Q: The target is a toxin from an uncultured bacterium, possibly just one domain of it: MKYLDWDEKKNQKLISERGISFEEIKVAMESGKILDNFDHSNQTHYPGQKIMAVEINGYVYLVPYVEEKKKYFLKTIIPSRKATKKYLRR

The starting binder is this nanobody: QVQLVESGGGLVQPGGSLRLSCVDSRSILSGSTMNWYRQAPGKERELVAALTIYDSAEYADSVKGRFTISRDNAKNTVYLQMRDLKPEDTAVYYCNLFNLDSFKLAPWGQGTQVTVSS

A: All structures and changes in binding here come from computation, not measurement.

Q: With each chain numbered sequentially, the binder's Ile53 lies in CDR2 and makes no steady contact with the target. How is predicted binding affected by I53R?

A: Negatively. The mutant has no reliable pose, so the starting design remains the template, the best design so far. A long, charged side chain may be hard to accommodate here, but the contacts offer no explanation.

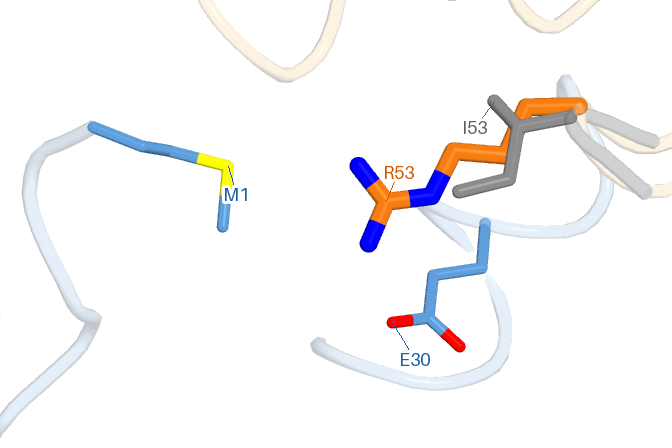
I53R near the target's Met1 and Glu30, with the old side chain gray, the new one orange and target residues blue. The close-ups each come from a single predicted structure, whose polar contacts are dashed; the text goes by what most predictions agree on, which may be fewer bonds.

Q: Asp101, in the binder's CDR3, rests against the target's Met1. How does binding shift, if at all, with D101S?

A: It isn't predicted to shift. Serine only grazes the target's Met1 and Tyr72, and the template stays. The negative charge seems dispensable in this setting.

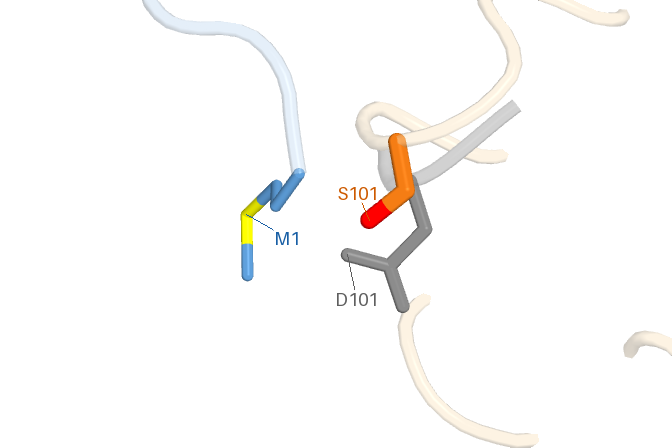
D101S beside the target's Met1.

Q: Phe98, also in CDR3, packs against the target's Met29 and Ile34. Good or bad for binding: F98E?

A: Bad, by prediction. No dependable complex emerges, and the replacement is dropped. Putting a carboxylate against two hydrophobic side chains probably costs both packing and favorable contact with water.

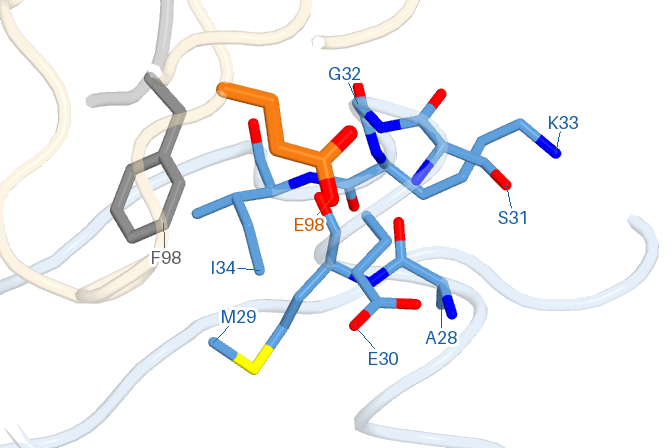
F98E laid onto the template's pose, by the target's Met29, Ile34 and neighboring residues.

Q: Asn35, in the binder's CDR1, lies against the target's Gly32 and hydrogen-bonds to its backbone. Does N35T confer improved recognition?

A: Yes, predicted recognition improves greatly, and this mutant becomes the template. Threonine keeps the hydrogen bond to Gly32. Its shorter side chain may allow a closer approach to the target's loop, though the contacts alone don't account for so large a gain.

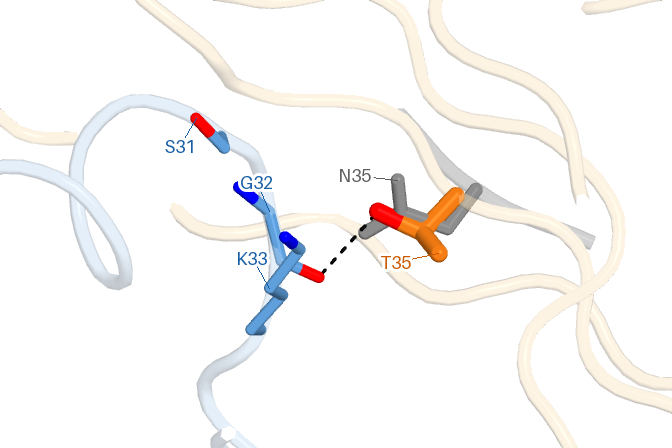
N35T beside the target's Ser31, Gly32 and Lys33.

Q: Nearby in CDR1, Thr33 sits against the target's Glu30 and Gly32. Will T33I let the binder engage more strongly?

A: No, much less strongly in the model, so threonine stays. Isoleucine touches only Glu30. The binder's Thr35 picks up packing against Gly32, but CDR2 suffers: Thr52 leaves the target's Ser31, and Ile53 loses the packing and backbone hydrogen bond it makes with Glu30 in this template. The extra bulk may push CDR2 away.

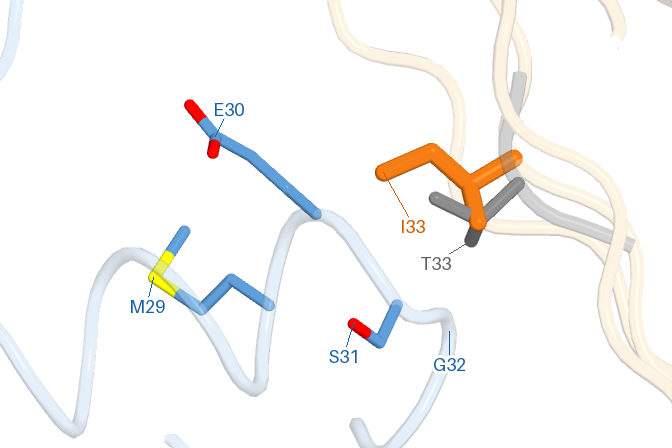
T33I with the target's Met29, Glu30, Ser31 and Gly32.

Q: The binder's Phe98 still lies against the target's Met29 and Ile34. Is the F98L mutant predicted to bind more strongly?

A: No, it appears to bind far more weakly and is set aside. It cannot be placed on the target with confidence. Leucine is hydrophobic too, so the ring's size or flat shape probably matters as well.

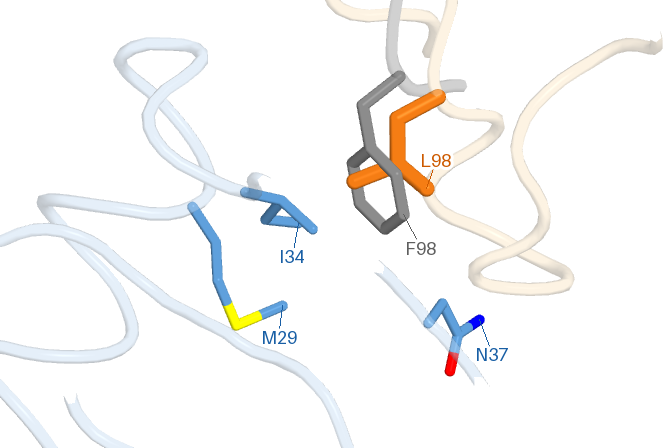
F98L near the target's Met29, Ile34 and Asn37.

Q: Back in CDR3, Asp101 contacts the target's Met1. How is binding affected by D101E?

A: Positively, in the prediction, and Glu101 joins Thr35 in the template. The longer side chain carries the same charge and merely brushes the target's Tyr72. Nothing in those contacts explains the improvement.

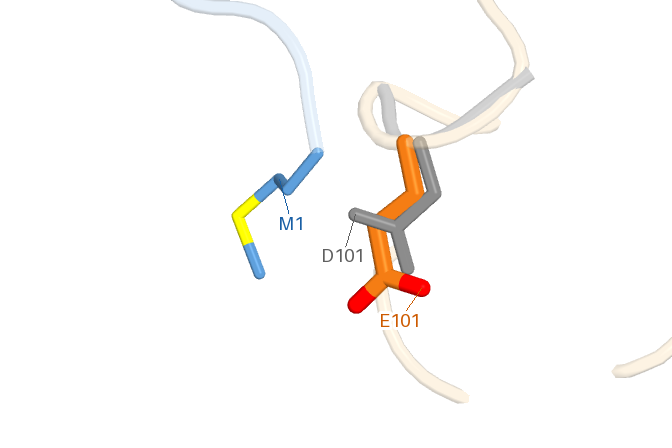
D101E beside the target's Met1.

Q: The binder's Thr33 now nestles against the target's Glu30, Ser31 and Gly32. Can you tell me how binding shifts with T33E?

A: The prediction shifts sharply downward, with no credible pose, and the template is unchanged. Glutamate would bring a negative charge close to Glu30. Since uncharged isoleucine also does badly, limited room may be part of the problem.

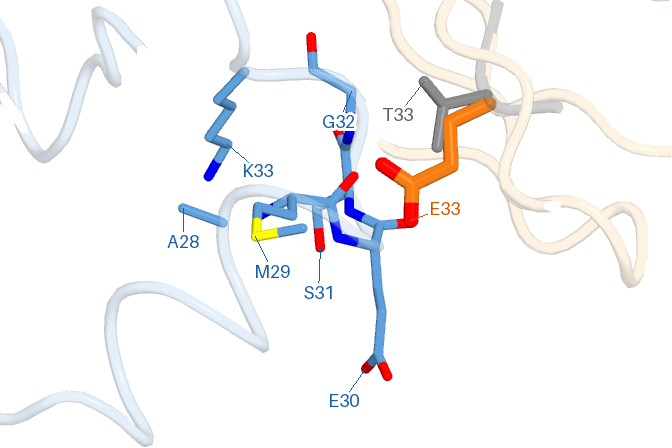
T33E laid onto the template's pose, along the target's stretch from Ala28 to Lys33.

Q: In this template, the binder's Phe98 packs against just the target's Ile34. Good or bad for binding: F98Y?

A: Very bad, as modelled. The pose becomes uncertain, and phenylalanine is kept. Tyrosine adds only a hydroxyl, which may lack room or a hydrogen-bonding partner in this hydrophobic spot.

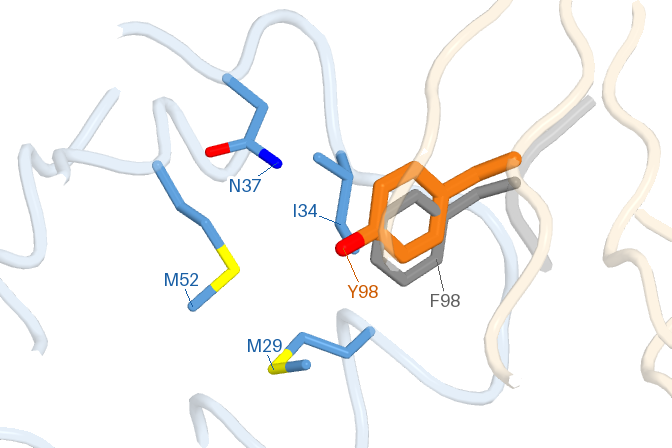
F98Y near the target's Met29, Ile34, Asn37 and Met52.

Q: Leu100, in CDR3, touches the target's Met29 and Glu30. Does L100W improve recognition?

A: Yes, recognition is predicted to improve, and Trp100 is carried forward. It keeps both contacts and also reaches the target's Met1 and Leu4. Elsewhere, the binder's Thr35 gains packing against Gly32 and its Leu105 against the target's Leu35, while Thr33 lets go of Ser31. The broad indole ring probably helps by covering hydrophobic surface beyond leucine's reach.

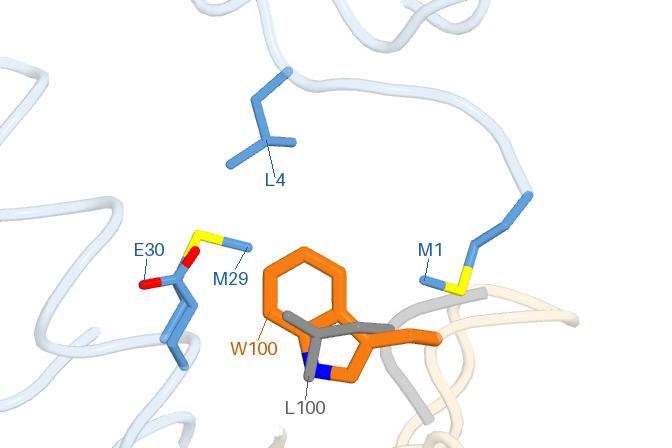
L100W with the target's Met1, Leu4, Met29 and Glu30.

Q: With Trp100 in place, the binder's Phe98 still contacts the target's Ile34. Will F98W let the binder engage more strongly?

A: No, the model has it engaging less strongly, so the template stands. The new tryptophan touches the target's Ile34, Asn37 and Met52, but Trp100 loses Met1. The larger ring may make room for itself by shifting CDR3, so touching more residues need not mean a better fit.

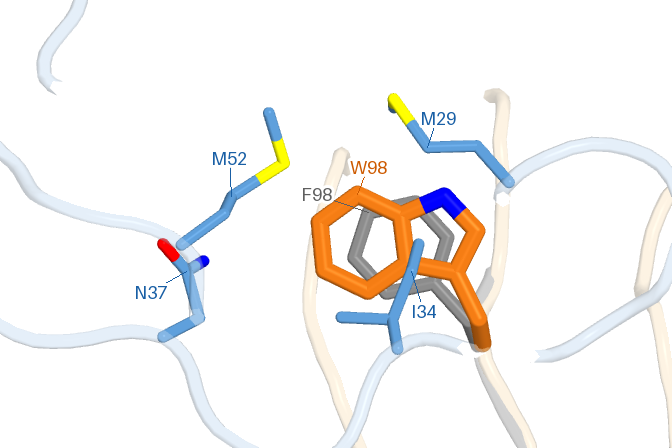
F98W among the target's Met29, Ile34, Asn37 and Met52.

Q: Starting again from Phe98 against the target's Ile34, is the F98T mutant predicted to bind more strongly?

A: No, it appears much weaker, has no trustworthy pose and is discarded. Small, polar threonine likely leaves the ring's space unfilled. Taken together, the replacements here suggest a site closely matched to phenylalanine.

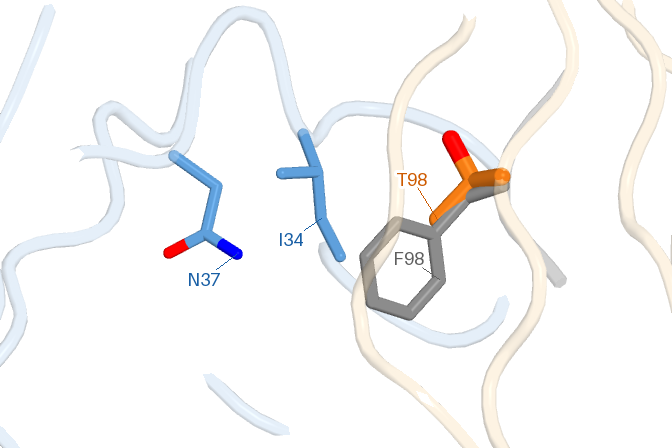
F98T near the target's Ile34 and Asn37.

Q: The binder's Glu101 now leans on the target's Met1. How is binding affected by the reversal E101D?

A: It isn't, really, according to the prediction, and glutamate stays. Aspartate makes only glancing contact with Met1. Glutamate's earlier advantage doesn't show with Trp100 present, perhaps because the tryptophan now covers Met1 itself.

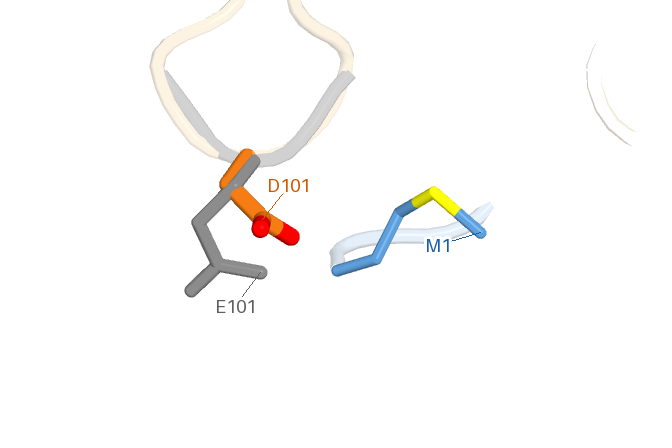
E101D beside the target's Met1.

Q: Ala50, in the binder's CDR2, only just reaches the target's Ser31. How does binding shift, if at all, with A50Q?

A: It is predicted to shift far downward, leaving no convincing pose, so alanine is retained. A light contact need not mean spare room: glutamine may crowd the target's loop or the binder's own neighboring side chains.

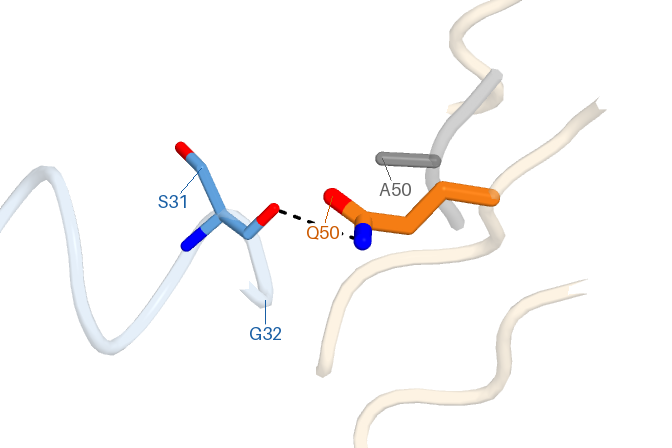
A50Q by the target's Ser31 and Gly32.

Q: Ser102, in CDR3, skims the target's Tyr72. Good or bad for binding: S102T?

A: Neither, in the computed comparison, and the template keeps serine. Threonine skims Tyr72 in much the same way, so its added methyl group probably finds little to pack against or collide with.

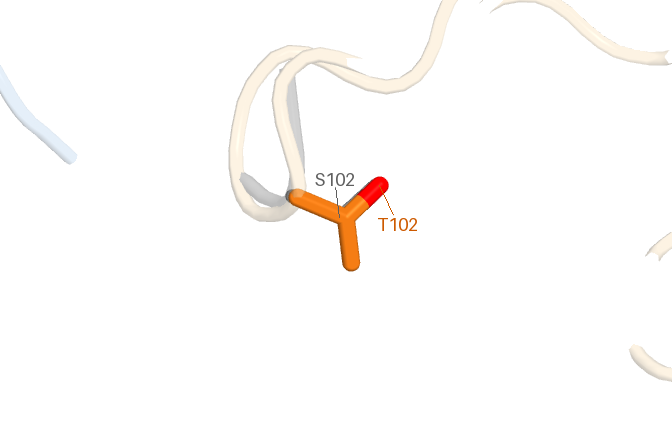
S102T, with no target residue close enough to be drawn.

Q: Phe103, in CDR3, packs among the target's Leu4, Met29, Met52, Tyr65 and Tyr72, and its backbone hydrogen-bonds to the target's Asn37. Does F103I improve recognition?

A: No, predicted recognition worsens greatly, and Phe103 stays. Isoleucine keeps the hydrogen bond and packs against Asn37, Met52, Tyr65 and Tyr72, but misses Leu4 and Met29. The backbones of the binder's Trp100 and Glu101 gain hydrogen bonds to Tyr72, and Leu105 meets the target's Ile34, while Thr33 loses Glu30. The added contacts apparently cannot make up for an underfilled hydrophobic pocket.

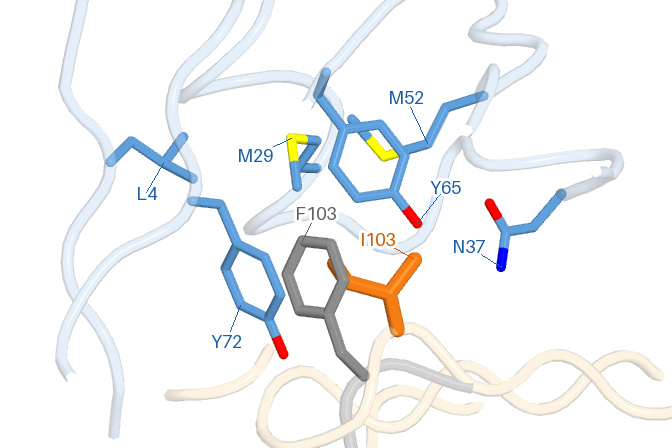
F103I among the target's Leu4, Met29, Asn37, Met52, Tyr65 and Tyr72.

Q: The binder's Thr35 rests on the target's Gly32. Will T35D let the binder engage more strongly?

A: No, far less strongly by prediction, with no well-defined pose, so threonine remains. Asparagine and threonine are both neutral and can donate a hydrogen bond to a backbone carbonyl. Charged aspartate cannot, and it is probably costly to bury here.

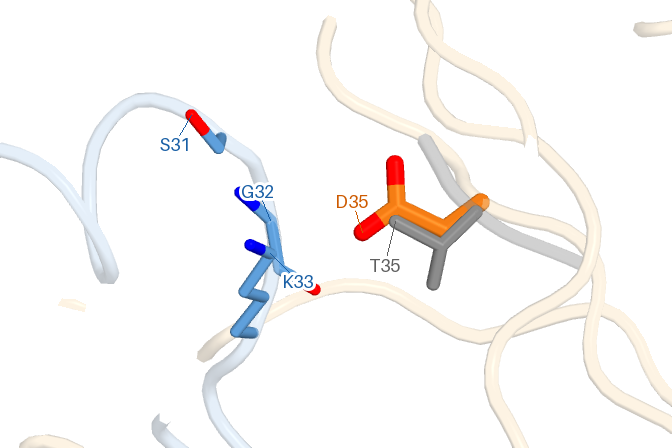
T35D laid onto the template's pose, by the target's Ser31, Gly32 and Lys33.

Q: Thr52, in the binder's CDR2, packs against the target's Ser31. Is the T52N mutant predicted to bind more strongly?

A: No, it appears comparable, and the template is unchanged. Asparagine lightly touches the target's Glu30 and Ser31, while the binder's Tyr54 loses its hydrogen bond and packing with Glu30. Those contacts may contribute little.

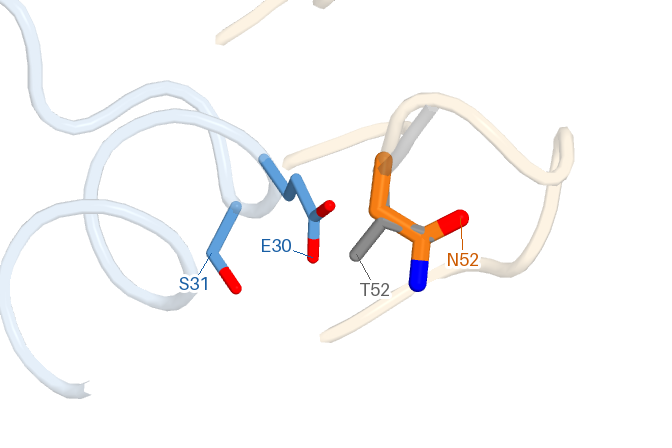
T52N beside the target's Glu30 and Ser31.

Q: Which design comes out best overall?

A: The one carrying N35T, L100W and D101E. It is predicted to bind far better than the starting design, though confidence in its modelled interface is only moderate.

Its sequence is: QVQLVESGGGLVQPGGSLRLSCVDSRSILSGSTMTWYRQAPGKERELVAALTIYDSAEYADSVKGRFTISRDNAKNTVYLQMRDLKPEDTAVYYCNLFNWESFKLAPWGQGTQVTVSS

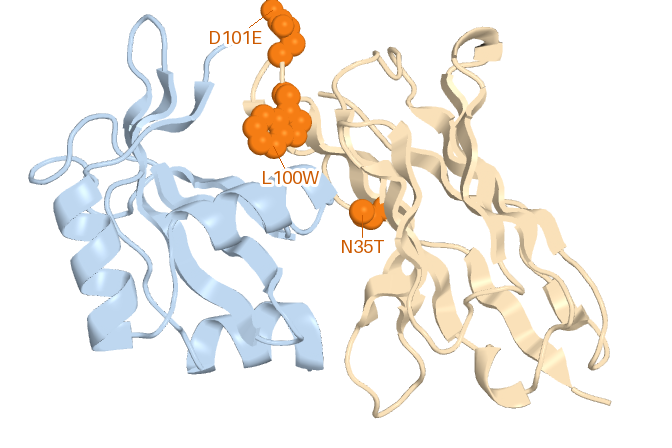
The whole final complex, with the target pale blue, the binder pale orange and the side chains that differ from the start as orange spheres.

Q: What does this target want from a binder?

A: The predictions favor well-fitted aromatic side chains in CDR3. Phe103 fills the pocket formed by the target's Leu4, Met29, Met52, Tyr65 and Tyr72, and Trp100 spreads over Met1, Leu4, Met29 and Glu30. Against the target's Ile34, Phe98 outdoes every smaller, larger or more polar replacement tried.

Along the target's Glu30 to Gly32, they favor small, uncharged residues: threonine at binder positions 33 and 35, and alanine at 50. Binder positions 52, 101 and 102 tolerate the modest polar replacements tried. The framework also meets the target, with Tyr37 and Trp108 on its Leu35 and Glu44 in a salt bridge with its Arg89, but those positions are untested.

The changes to avoid in the binder, on these predictions, are acidic residues at 33, 35 or 98, extra bulk at 33 or 50, arginine at 53, and giving up either Phe98 or Phe103.